Editing a minibinder against a Rhizobium DUF6894 protein

The target surface in question combined a hydrophobic patch, built largely from helix and strand side chains, with a border of loops rich in acidic residues. It belonged to a DUF6894 domain-containing protein from Rhizobium, and the binder was an 84-residue miniprotein. All structures here were modelled, and every effect on binding was estimated from them without experimental testing.

Target sequence: MAKYYFHIRMQEGFDPDYDGVDLRSDSGVAEAVSIARRMISELVANDEPIDGLAFEITDDTGALVAELPFQLCASLQ

Starting binder sequence: SKKQRFLNYFKVRSLVIIRLREYEPEKAINKVLNIIKEKLGEEVAEKGRREFLEFLKEKGKSPEEALDDFRDIMVEVVKEYLSQ

Predicted starting complex, target first:
Amino acid sequence: MAKYYFHIRMQEGFDPDYDGVDLRSDSGVAEAVSIARRMISELVANDEPIDGLAFEITDDTGALVAELPFQLCASLQ
Amino acid sequence: SKKQRFLNYFKVRSLVIIRLREYEPEKAINKVLNIIKEKLGEEVAEKGRREFLEFLKEKGKSPEEALDDFRDIMVEVVKEYLSQ
Repeated sequence: MAKYYFHIRMQEGFDPDYDGVDLRSDSGVAEAVSIARRMISELVANDEPIDGLAFEITDDTGALVAELPFQLCASLQ
Repeated sequence: SKKQRFLNYFKVRSLVIIRLREYEPEKAINKVLNIIKEKLGEEVAEKGRREFLEFLKEKGKSPEEALDDFRDIMVEVVKEYLSQ
């Protein structure tokens, strides 16, 4: 298991995830991206505002492993 | 497992609800509690609510000041239920 952090970048701020999510070490980035895309899809389905938002996903060293702008990811689905 | 998948999803979903600026603190709290109620049942949601209210009373915090604490408490309540 490895821990991944789902930080949220906003137009007027950055909201860190201090708790993180335990995922499989061999597939954790793919799992994290899958969770993030599902969340974005739910926001779109509920007509929630998504402009200016992005997930910035880091591992436990603080390294950025994925960045998912909400609006871009929603348009590619 | 299905239980672990829900826990992982809940961690991210509750984080998004708490952090989005469009929600007032009380509305965000109620939305997270409703997710627990719908997915795990009313008893689990009520346990979470009671633990949060006890936390607020003990620390003398407003719900606005304790949104991160609220999420931490809800995550632990969900983890405990799923580990049964």

Each mutant was made from the running best, initially the starting binder, and compared with it.

Mutant 1. Consider V12->T, in the binder's first helix. The starting binder could not be placed reliably on the target, so V12 had no contacts to assign. The edit tended to leave predicted binding alone. Threonine added a hydroxyl to a side chain of similar shape, but the placement stayed uncertain, and the edit was dropped.

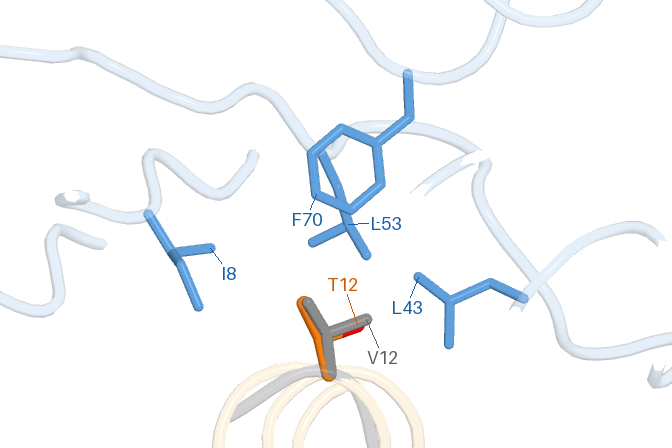
V12->T near target I8, L43, L53 and F70, with the old binder laid onto the new pose, the old side chain in gray, the new one in orange and target residues in blue. The close-ups each come from a single predicted structure, whose polar contacts are dashed; some don't hold up in repeat predictions, and the text doesn't count them.

Mutant 2. N8->V/R13->W/R19->F replaced polar residues of the first helix, none with known partners, by hydrophobic ones. Against the running best, predicted binding was a tie. The extra nonpolar surface did not settle the binder anywhere, and the starting sequence was kept.

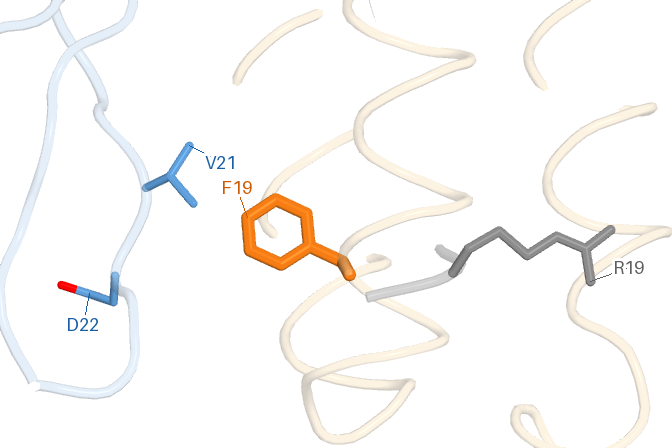
R19->F near target V21 and D22, with the old binder laid onto the new pose.

Mutant 3. Y23->F removed the hydroxyl from a binder loop tyrosine, again without assignable contacts. The model said this weakened binding, and the edit was discarded. With neither version docked convincingly, the contacts offered no explanation.

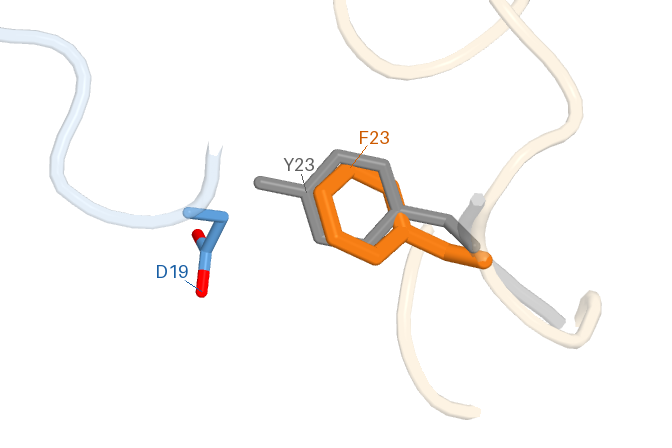
Y23->F near target D19, with the old binder laid onto the new pose.

Mutant 4. Next came L15->R, at a first-helix leucine with no established partner. It helped predicted binding greatly and became the running best. A credible complex now appeared, in which the arginine formed salt bridges with target D15 and D17, lay against target I8 and D17, and hydrogen-bonded to the backbone of target F6 and D15. Arginine's long stem ends in a charged group that can donate hydrogen bonds in several directions, so it probably anchored the helix at this acidic loop as leucine could not.

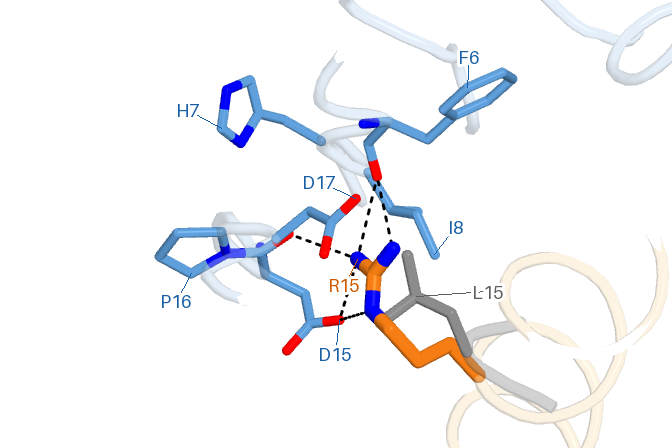
L15->R with target F6, H7, I8, D15, P16 and D17.

Mutant 5. R13->A shortened a first-helix arginine that rested on target M39 and paired with target E42. The edit was predicted to make the binder far more potent than the running best, and it was carried forward. Alanine still touched M39, but the salt bridge vanished, as did a hydrogen bond from binder Y9 to E42. Those losses did not explain the gain; perhaps a small side chain let the helix sit more comfortably against the target's helix.

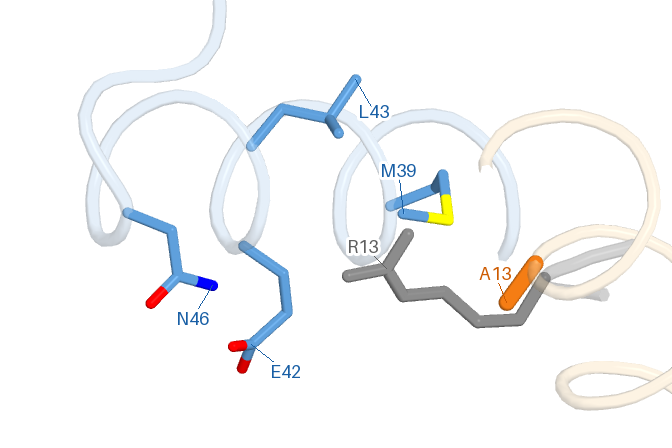
R13->A with target M39, E42, L43 and N46.

Mutant 6. Consider Y9->V, where the binder's tyrosine lay across target R38 and M39. This tended to worsen predicted binding sharply and was rejected. Valine touched target I35 instead of either former partner. The broad aromatic ring had probably covered a stretch of the target's helix that a short, branched side chain could not span.

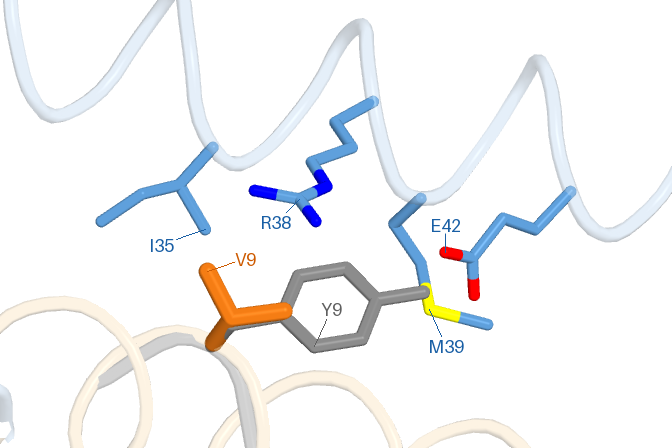
Y9->V with target I35, R38, M39 and E42.

Mutant 7. K2->N/L20->I/R21->H altered the first helix near both ends. Binder K2 had no lasting target contact, L20 nestled against target L43 and L53, and R21 paired with target E48. In predicted binding, the advantage went to the mutant, which became the running best. N2 also stayed clear of the target, I20 added target P49 to the leucine's partners, and H21 hydrogen-bonded to E48, which binder K31 now touched too. A snugger hydrophobic fit at position 20 was plausible, but no edit was tested alone.

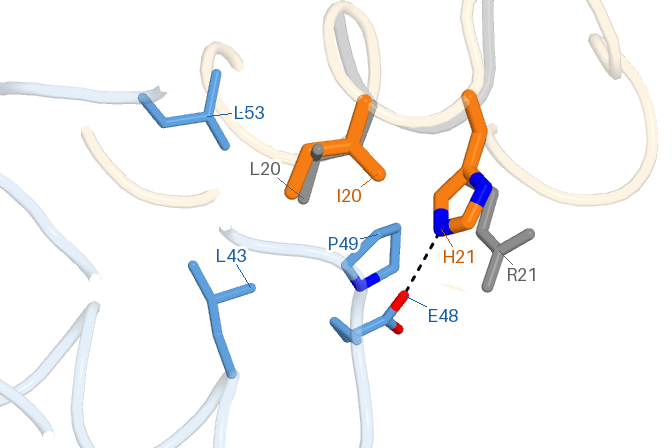
L20->I and R21->H with target L43, E48, P49 and L53.

Mutant 8. K11->E reversed the charge of a first-helix lysine that formed a salt bridge with target D19 and a hydrogen bond to the target G20 backbone. The model said this weakened the interface, so K11 stayed. Glutamate only grazed target V21, and hydrogen bonds from binder N8 and R15 to the backbone of target D22 and P16, respectively, also disappeared. An acid was probably unwelcome beside D19, and the disturbance seemed to spread to its neighbours.

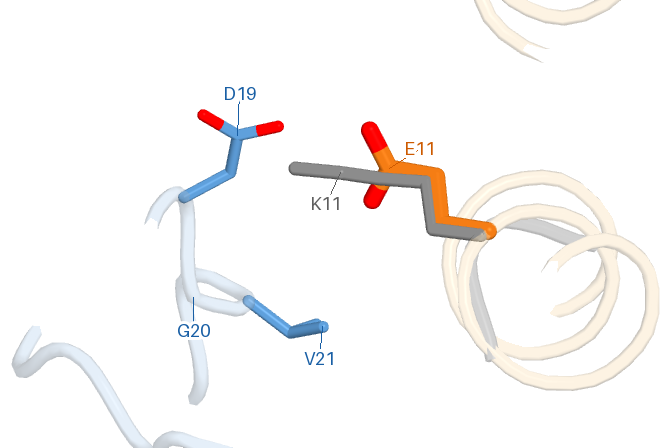
K11->E with target D19, G20 and V21.

Mutant 9. Next came Y9->K/K11->P/A13->R, replacing the binder's contacts with target R38 and M39 (Y9), D19 and G20 (K11), and M39 (A13). The combination hurt predicted binding and was dropped. K9 and R13 both formed salt bridges with target E42, while P11 made no sustained contact, and the N8 and R15 hydrogen bonds to target D22 and P16 were lost. Binder R5 also came near the like-charged target R38. Proline may have strained the helix, though blame could not be divided; the added salt bridges evidently did not compensate.

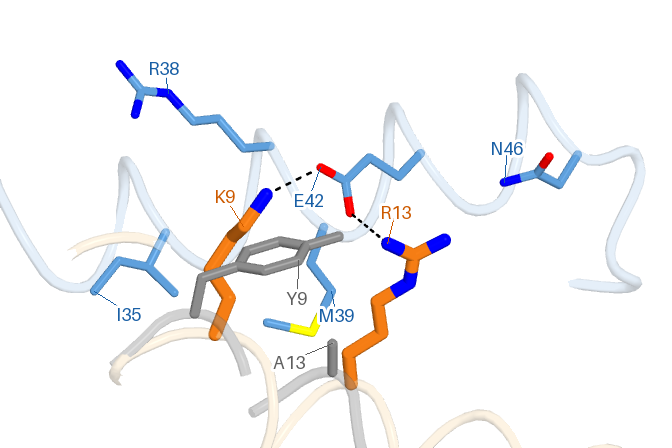
Y9->K and A13->R with target I35, R38, M39, E42 and N46.

Mutant 10. Y9->E/V12->L/V16->I changed the binder's hydrophobic face. Y9 covered target R38 and M39, V12 touched target F6, I35 and F55, and V16 touched target I8, M39, L43 and F55. The set was predicted to make the binder much less potent and was not kept. E9 paired with R38 but sat near the like-charged target E42, L12 traded I35 for M39, and I16 lost I8. Binder N8, K11 and R15 each lost a hydrogen bond to the target backbone. Larger side chains may have propped the helix away, although losing Y9 could have sufficed, as in mutant 6.

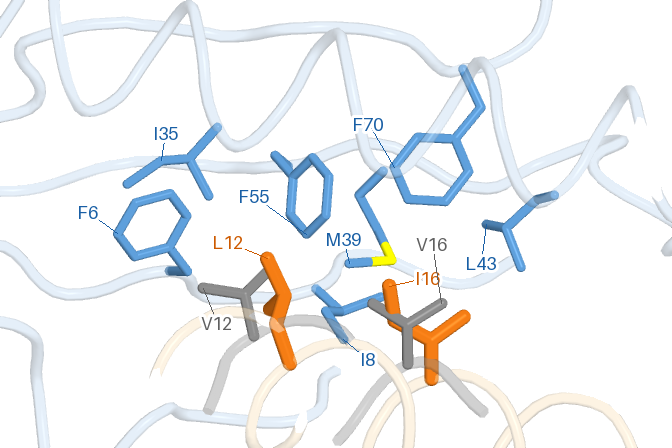
V16->I and V12->L with target F6, I8, I35, M39, L43, F55 and F70.

Mutant 11. Consider Q4->R, early in the first helix, where glutamine merely brushed target D22. This tended to leave predicted binding unchanged, and Q4 stayed. Arginine leaned on target M1 without forming a salt bridge, suggesting that this peripheral position mattered little.

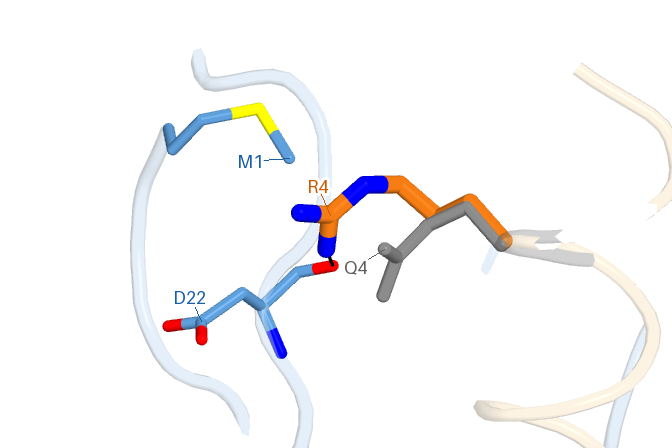
Q4->R with target M1 and D22.

Mutant 12. K11->R/R15->I/I20->V changed the binder lysine paired with target D19, the arginine paired with target D15 and D17, and the isoleucine against target L43, P49 and L53. In predicted binding, the running best held a large advantage and was kept. The mutant could no longer be docked reliably. Losing R15 was the likeliest cause, since designs with leucine there had also lacked a clear placement, but the other edits may have contributed.

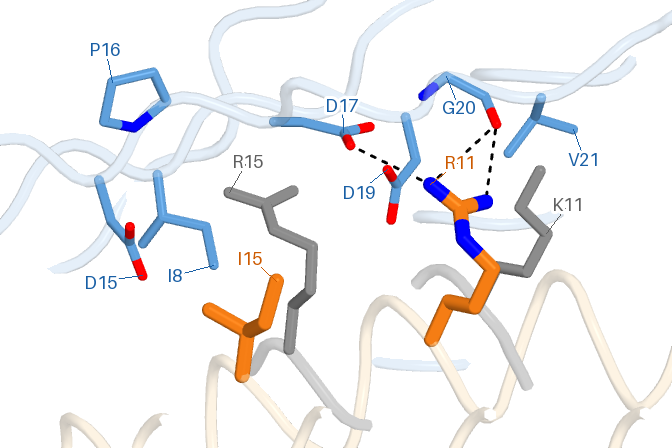
R15->I and K11->R with target I8, D15, P16, D17, D19, G20 and V21.

Mutant 13. In A13->I/R19->Y/I20->M, the old binder residues touched target M39 (A13), M10 and D15 (R19, salt-bridged to the latter), and L43, P49 and L53 (I20). The model said the edits greatly weakened the interface, and they were discarded. I13 still met M39, Y19 added target I8 but lost the salt bridge, and M20 additionally reached target E48. Meanwhile, binder K11 lost its links to target D19 and G20, and R15 its bond to target P16. The extra packing seemed to cost the helix its hold on the acidic loop.

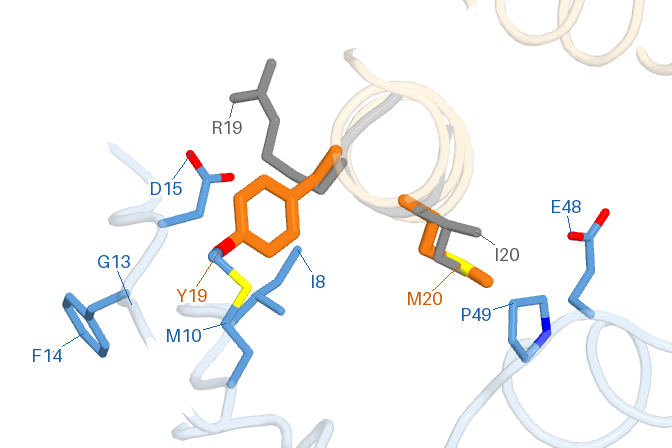
R19->Y and I20->M with target I8, M10, G13, F14, D15, E48 and P49.

Mutant 14. Next came K31->I, in the binder's second helix, where lysine lay against target E48 and formed a salt bridge with it. Predicted binding hardly changed, and the edit was not adopted. Isoleucine scarcely reached E48. The lost ion pair was probably worth little, as is common at interface edges, where water competes for charges.

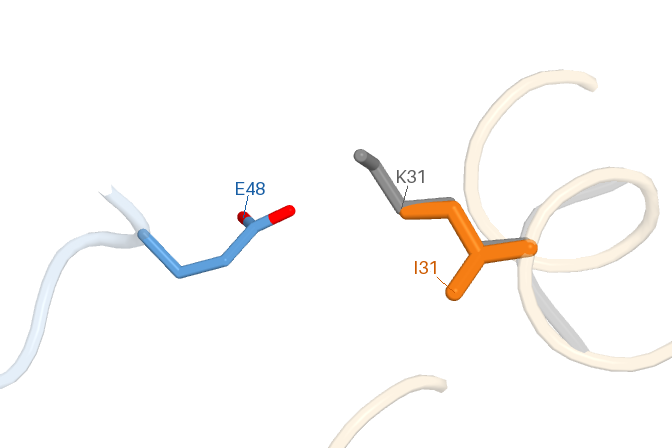
K31->I with target E48.

Mutant 15. Y9->K/K11->T/R19->Y replaced binder residues that engaged target R38 and M39, D19 and G20, and M10 and D15, respectively. The edits were predicted to make the binder far less potent and were rejected. It docked differently: K9 paired with target D15 near the like-charged target R9, T11 touched target P49, and Y19 met target E42 and N46. Removing these contacts together probably left too little to hold the earlier orientation.

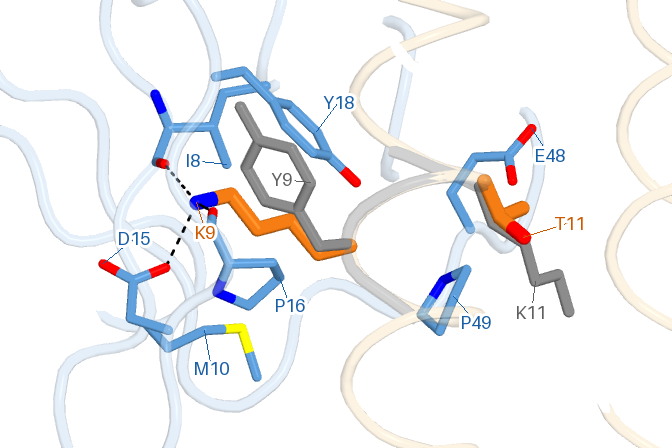
Y9->K and K11->T with target I8, M10, D15, P16, Y18, E48 and P49, with the old binder laid onto the new pose.

Mutant 16. Consider K11->R/R15->K/I20->Q. Binder K11 engaged target D19 and G20, R15 held target D15, D17 and nearby backbone, and I20 rested on target L43, P49 and L53. Together the edits tended to worsen predicted binding severely, and none was kept. R11 retained the D19 salt bridge but not the G20 bond. K15 formed neither of arginine's salt bridges, keeping only the hydrogen bond to target P16, and Q20 exchanged hydrophobic packing for a bond to the P49 backbone. Conserving charge apparently did not conserve geometry, though the polar residue at position 20 could also have been responsible.

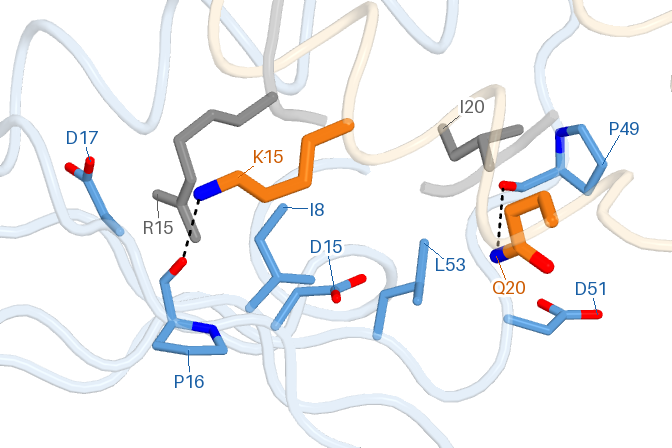
R15->K and I20->Q with target I8, D15, P16, D17, P49, D51 and L53.

The best design overall was mutant 7, carrying K2->N/R13->A/L15->R/L20->I/R21->H. Its modelled interface was confident, and its predicted binding was far better than the starting binder's.

Final binder sequence: SNKQRFLNYFKVASRVIIRIHEYEPEKAINKVLNIIKEKLGEEVAEKGRREFLEFLKEKGKSPEEALDDFRDIMVEVVKEYLSQ

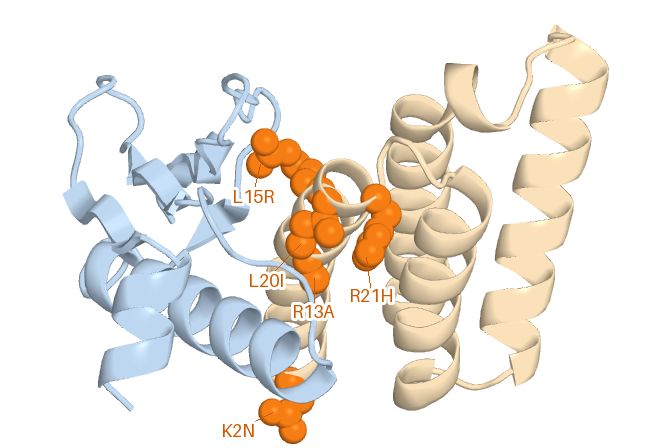
The whole final complex, with the target in pale blue, the binder in pale orange and side chains that differ from the start as orange spheres.

The predictions favored a helix that laid hydrophobic side chains on the target's patch and basic ones along its acidic loop. Arginine at binder position 15, facing target D15 and D17, and lysine at 11, facing target D19, had the clearest support among the charges. Binder R19 and R71 also paired with target D15 and D19, respectively, and N8 bonded to the target D22 backbone, though their separate contributions were untested.

On the hydrophobic side, the predictions favored tyrosine at binder position 9 over target R38 and M39, and a small alanine at 13. Binder V12, V16 and I20 together covered target F6, I8, I35, M39, L43, P49, L53 and F55; their replacements in the docked binder fared badly, but only in combinations. Binder positions 4 and 31 appeared tolerant. The models argued against an acid at 11, a hydrophobic residue at 15, giving up the ring at 9, and pursuing salt bridges with target E42 at the expense of fit.